Researcher: The target is a universal stress protein from Pseudomonadota.

Target sequence: MTKSILCAVDVQQVDDTKVLETADKLARLDGAQLDVITVVPSAGINLVASYFDENFQGQMVAETQKKLVEKVSSVLGAERNSEIRHLVATGSIYEEILEVAKKTGADLIVIGAHQPHLSEFLLGPNAARVVRHSKCSVYVVRN

Starting minibinder: SFGIYMAYLASKQELKDKGVDENMYILLEFILKKSIKKGISLKLAEKLFSIYVKEAIKDNANQ

Co-folded model of the target and the binder:
Amino acid sequence: MTKSILCAVDVQQVDDTKVLETADKLARLDGAQLDVITVVPSAGINLVASYFDENFQGQMVAETQKKLVEKVSSVLGAERNSEIRHLVATGSIYEEILEVAKKTGADLIVIGAHQPHLSEFLLGPNAARVVRHSKCSVYVVRN
Amino acid sequence: SFGIYMAYLASKQELKDKGVDENMYILLEFILKKSIKKGISLKLAEKLFSIYVKEAIKDNANQ
């Protein structure tokens, strides 16, 4: 019985609606906690942050959190959104998904297969690495 | 400024052409917003976009 689901989304991706809806449907089946994560890649942050202010990364994380909350609310509705934890991590996309899944005790990770610049025969590199290294089941959503 | 926005668009297109994950655009967009708000020069903004684009492409290739 699934108790905790971690759904990874990209706040920049227009077509993540099906990923969120699938994760929500699976969570409702077992009454599982639904957590939604987006990862801000950390490549280059330190190189550019010194040209701005000391809270550059903190402000970026806060803005990303706002976008994530708005996206989940627009897809699943405000009432359901209030029951969902919204997580923003910084780092390598697949590593942070796996690390957060461990910390939340996720029984299932839900991710999109989408990689618009590759053949539809392939998973995107982050999805493939999550599948390869995850200790729990991974549900890959295809459009 | 118009010039900074055009440099941003060029940088974004370069990331798109390289197949970089769309999450990588988050920092690029944030650099744009902060560059405009802080009023930095076009030359500095282009440097910051270039630094990030190089790192994002490198990270994407080595993941």

Modeller: All structures and mutation effects here are inferred from computed predictions, not measured.

Researcher: Would one anticipate the binder's K34E variant to bind less well than the starting design?

Modeller: No, comparable binding is predicted, so the start remains the parent. This helix 2 position loses a salt bridge to target D53 and a hydrogen bond to Q59, but still rests against F52 and F56. Those polar links appear dispensable.

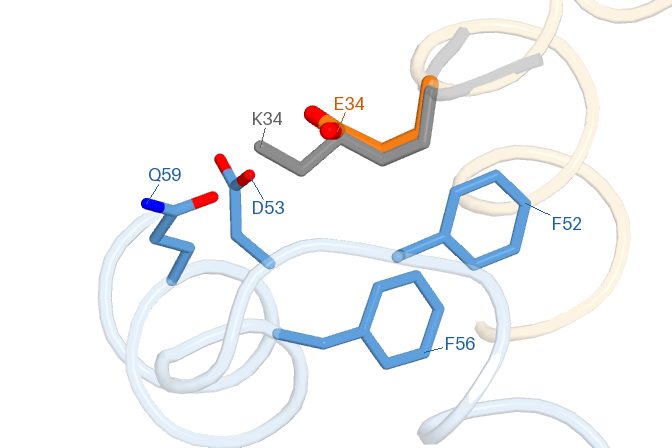
K34E beside target F52, D53, F56 and Q59, with the old side chain gray, the new one orange and target residues blue. The close-ups each come from a single predicted structure, whose polar contacts are dashed; the discussion ignores those that don't recur across predictions.

Researcher: Is K34L enhancing, neutral or detrimental for affinity?

Modeller: Detrimental, by prediction. Leucine cannot be placed reliably, so contacts don't explain why. Since glutamate is tolerated, the position may prefer a polar side chain.

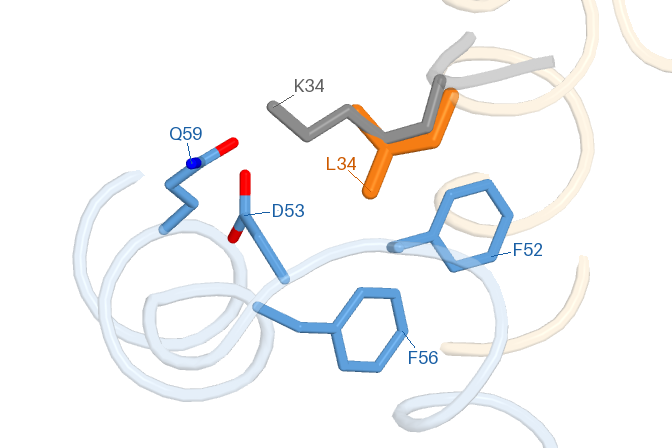
K34L with target F52, D53, F56 and Q59.

Researcher: Would binding be better or worse after E29Q/K33R?

Modeller: Neither, it is expected to be similar, and the parent stays. In helix 2, glutamine keeps the hydrogen bond to target Q12 but loses the salt bridge to K67. Arginine preserves the bridge to target E63 without lysine's proximity to the positive K67, so the changes may offset each other.

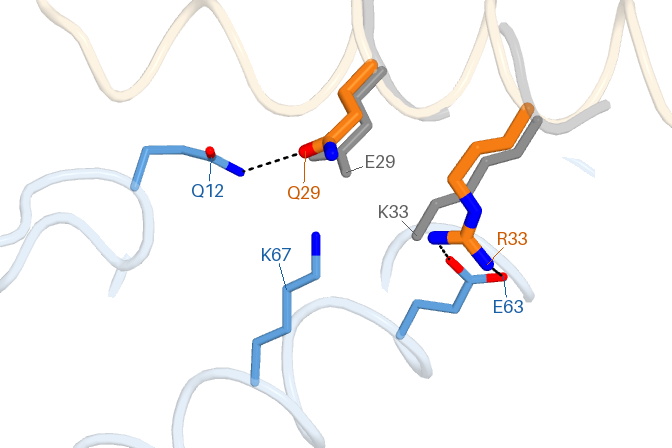
E29Q/K33R with target Q12, E63 and K67.

Researcher: Describe the predicted binding consequence of L27P.

Modeller: Improvement, and a large one. This candidate becomes the parent. Leucine touches target I45, F56 and M60, while proline trades F56 for P41. Elsewhere, binder N23, K47 and Y52 gain contacts with target I93, Y51 and I45, respectively. Proline often disrupts helices, but its compact ring may let helix 2 settle better here.

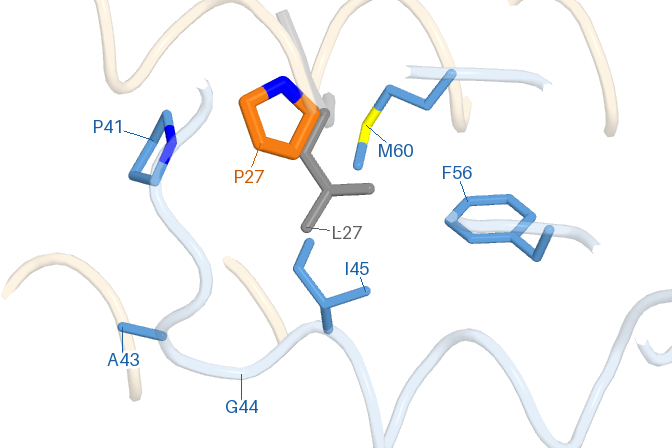
L27P with target P41, I45, F56 and M60.

Researcher: Should G19P bind less well than this parent?

Modeller: Yes, weaker binding is anticipated. The loop glycine only grazes target P116, whereas proline meets L118, and binder D21 loses a hydrogen bond to target N126. The loop may need glycine's flexibility.

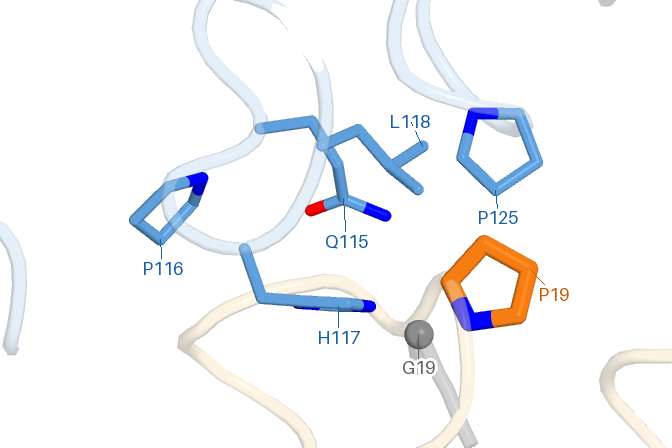
G19P with target P116, H117 and L118.

Researcher: How would you classify the effect of N23Y/P27V on affinity?

Modeller: Detrimental in the prediction. Tyrosine moves position 23's hydrogen bond from the backbone of target V39 to that of V9 and reaches H114. Valine keeps proline's partners, target P41, I45 and M60. However, binder D21, I26 and Y52 lose packing, suggesting a poorer fit that cannot be assigned to either mutation alone.

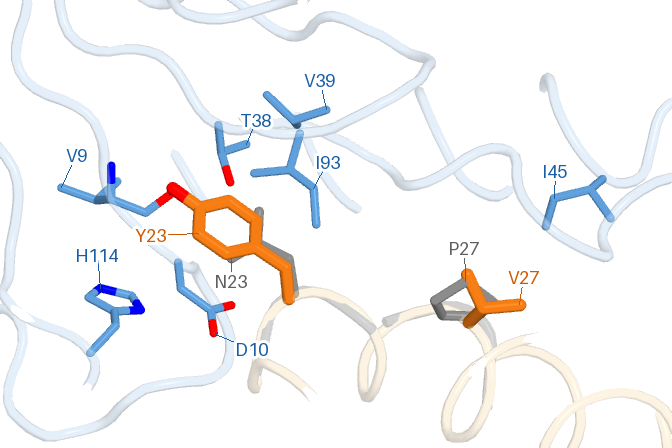
N23Y/P27V with target V9, D10, V39, I45, I93 and H114.

Researcher: Would the binder do better or worse with Y52F/E55K?

Modeller: Far worse, the prediction says. In helix 3, phenylalanine still touches target I45, while position 55 shifts from target G44 and L47 to A43 and G44. Binder D59 loses target A43, and binder N23 loses target I93. Either the charge reversal or the missing hydroxyl could be responsible.

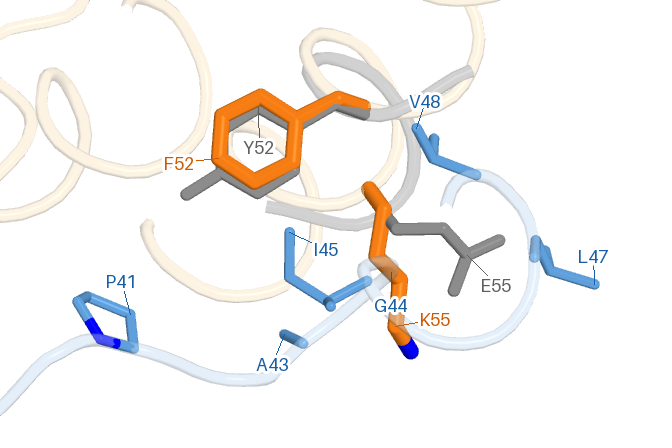
Y52F/E55K with target A43, G44, I45 and L47.

Researcher: What is expected for binding with M24Y/L48I?

Modeller: Improvement, so both mutations carry forward. In helix 2, tyrosine covers target P41 and I93, as methionine does. In helix 3, isoleucine retains target Y51 and F52 and adds V48. Binder K38 also gains a hydrogen bond to target Y51's backbone. Snugger hydrophobic packing is plausible, though neither mutation is isolated.

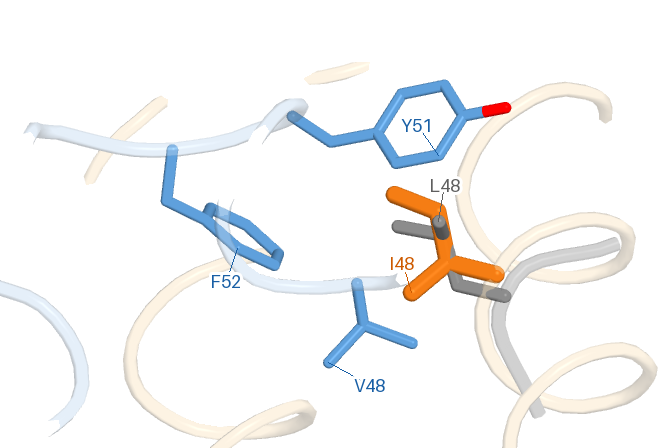
L48I with target V48, Y51 and F52.

Researcher: Would one anticipate P27V/S35F to bind less well than the new parent?

Modeller: Yes, weaker binding is predicted. Valine keeps target I45 and M60 but loses proline's contact with V40. Farther along helix 2, phenylalanine presses against target F52, which serine hardly reaches, while binder I31 loses its own contact there. The added bulk may displace useful packing.

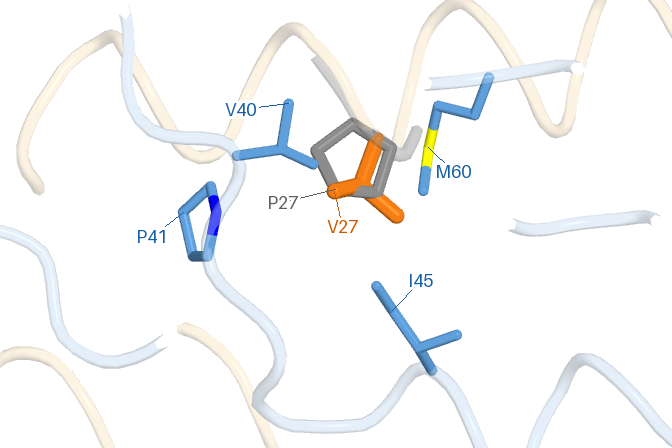
P27V with target V40, P41, I45 and M60.

Researcher: Classify N23Y/K34Q: enhancing, neutral or detrimental?

Modeller: Neutral for predicted affinity, so the parent stays. Tyrosine again bonds to the backbone of target V9 instead of V39, and spreads over T38 and its neighbours. Glutamine keeps target F52 and F56 but drops the links to D53 and Q59. The broader contact brings no net gain in this pairing.

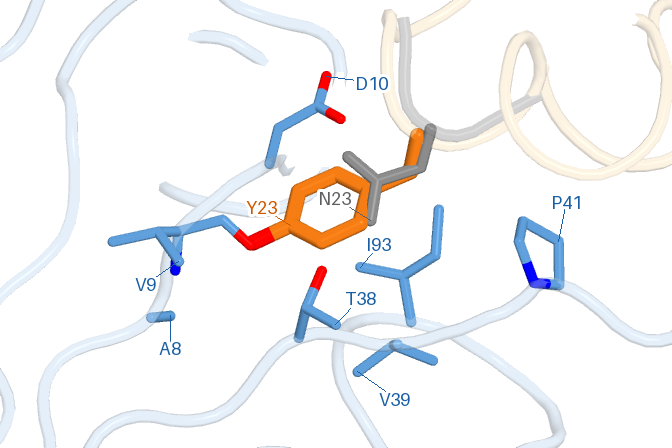
N23Y with target V9, D10, T38, V39, P41 and I93.

Researcher: Is binding better or worse after D21L/F30L?

Modeller: Worse, as modelled. The loop aspartate sits near the like-charged target D10, but touches I93 and hydrogen-bonds to N126. Leucine exchanges all that for contact with target Q115. In helix 2, F30L loses target E63. This candidate alone cannot separate the effects.

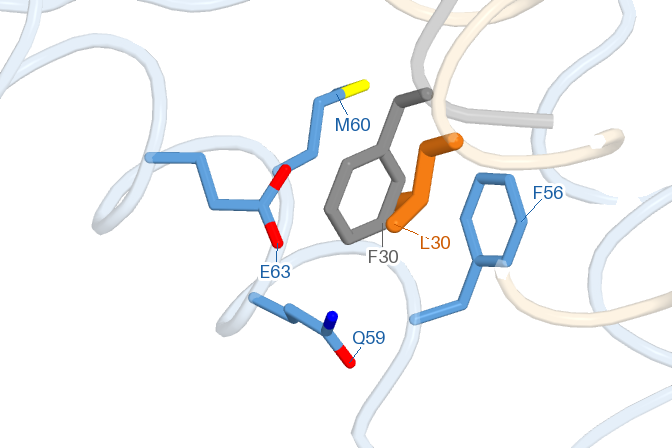
F30L with target F56, Q59, M60 and E63.

Researcher: What verdict describes the consequence of S35Y?

Modeller: Decline, and a steep one in predicted binding. Tyrosine lies against target F52, which serine only brushes, but binder P27 loses target V40 and binder I31 loses target V48. As with the candidate containing S35F, a large ring here may push helix 2 out of position.

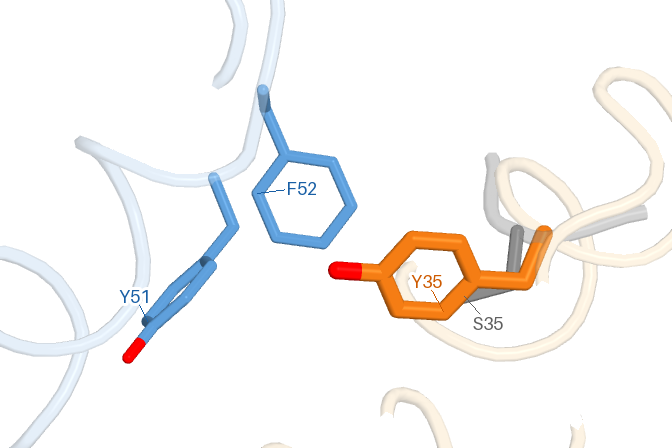
S35Y with target Y51 and F52.

Researcher: Would you expect N23L/E29N to bind less well than the parent?

Modeller: No, comparable binding is expected, and the parent is kept. Leucine still touches target D10, P41 and I93, without the hydrogen bonds to D10 and V39. Asparagine at 29 holds target Q12 but loses the K67 salt bridge. The lost polar links seem nonessential.

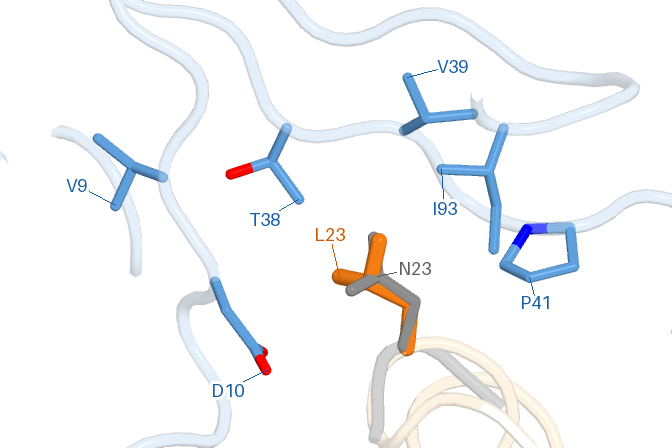
N23L with target D10, V39, P41 and I93.

Researcher: Is F30L alone enhancing, neutral or detrimental?

Modeller: Detrimental to computed affinity. Leucine retains target F56, Q59 and M60 but no longer reaches E63, and binder I51 loses target V48. The aromatic ring probably fills this surface better. F30L could therefore account for the D21L/F30L result, leaving the effect of D21L uncertain.

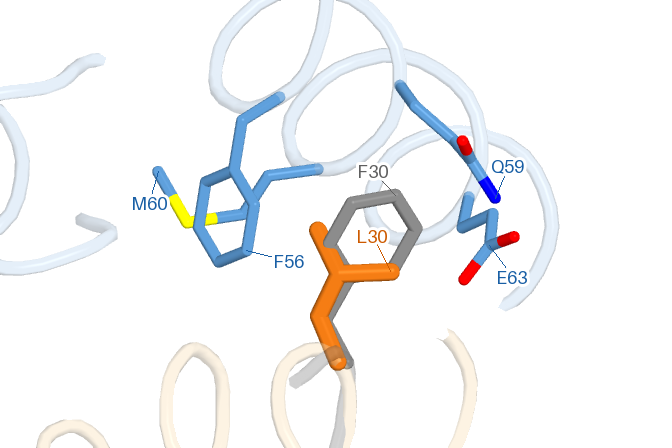
F30L beside target F56, Q59, M60 and E63.

Researcher: Better or worse binding after I51V?

Modeller: Neither, it is predicted to be similar, so the parent stands. The shorter side chain in helix 3 keeps target L47 and V48 and gives up Y51, a contact that apparently matters little at this position.

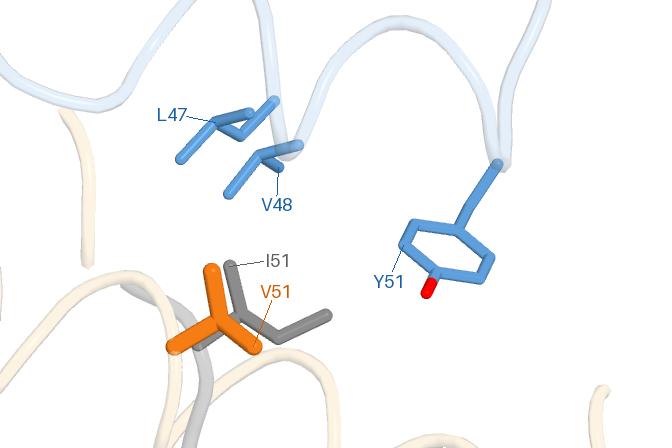
I51V with target L47, V48 and Y51.

Researcher: Give me a verdict on the predicted effect of E22S/K34Q on binding.

Modeller: Improvement, making this candidate the parent. At the start of helix 2, glutamate touches target Q13 but sits near the negative D10. Serine hydrogen-bonds to D10 instead. Glutamine again keeps target F52 and F56 while losing D53 and Q59. Relief of charge repulsion is a plausible reason, although E22S is not isolated.

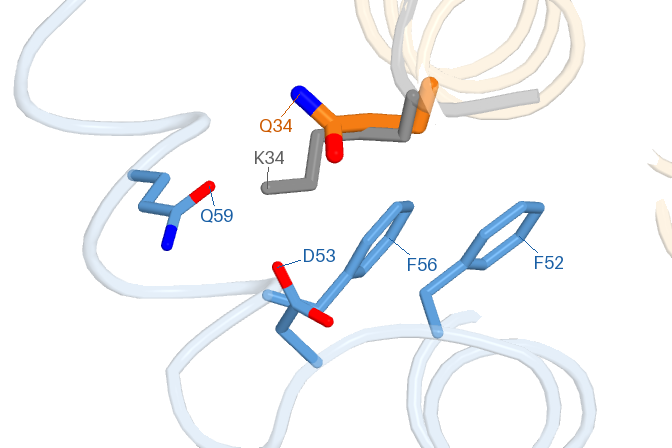
K34Q with target F52, D53, F56 and Q59.

Researcher: Would one anticipate weaker binding from K33Y/Q63W?

Modeller: Yes, that is the prediction. Tyrosine forfeits lysine's salt bridge to target E63 and finds no stable partner. At the binder's C terminus, tryptophan lies against target P125 and R129 and keeps the backbone hydrogen bond to R129, but loses the bond to S92. The new packing apparently fails to offset the losses.

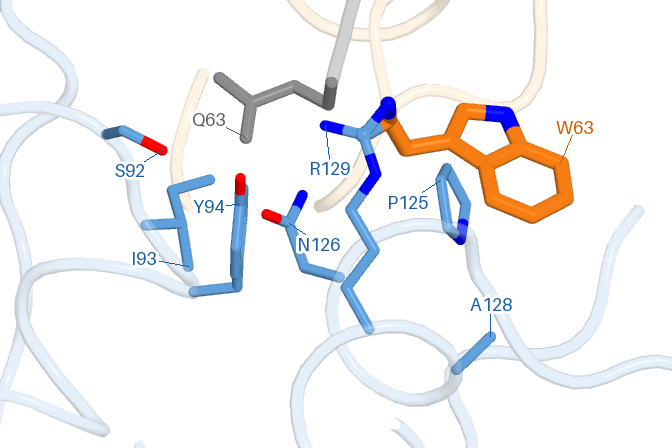
Q63W with target S92, P125 and R129.

Researcher: Which candidate is best overall?

Modeller: The one carrying E22S/M24Y/L27P/K34Q/L48I, which is predicted to bind far better than the start and has a confidently modelled interface.

Final sequence: SFGIYMAYLASKQELKDKGVDSNYYIPLEFILKQSIKKGISLKLAEKIFSIYVKEAIKDNANQ

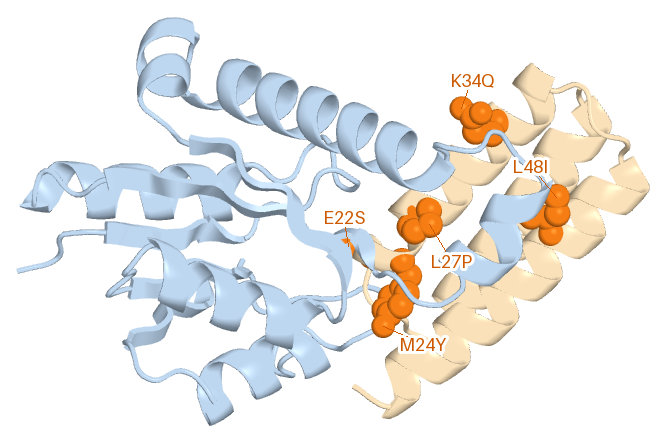
The final complex, with the target pale blue, the binder pale orange and side chains that differ from the start as orange spheres.

Researcher: What does this target want from a binder?

Modeller: The predictions favor a closely fitted hydrophobic face. On helix 2, that means proline at 27 against target V40, P41, I45 and M60, and phenylalanine at 30 across target F56, Q59, M60 and E63. Binder Y24 and I48 are favored as a pair, the first over target P41 and I93, the second against V48, Y51 and F52. Binder position 51 accepts isoleucine or valine.

Around that face, they favor a small, neutral hydrogen-bonding residue at 22 beside target D10, together with glutamine at 34, where lysine and glutamate are also tolerated. Binder positions 23 and 29 allow some variation. More tentatively, they support keeping a positive residue at 33 facing target E63, along with binder Y52, E55 and Q63.

They argue against aromatic bulk at binder position 35, proline at 19, leucine at 30 or 34, and the combinations containing P27V. Extra contact is no help in itself if the surrounding packing is lost.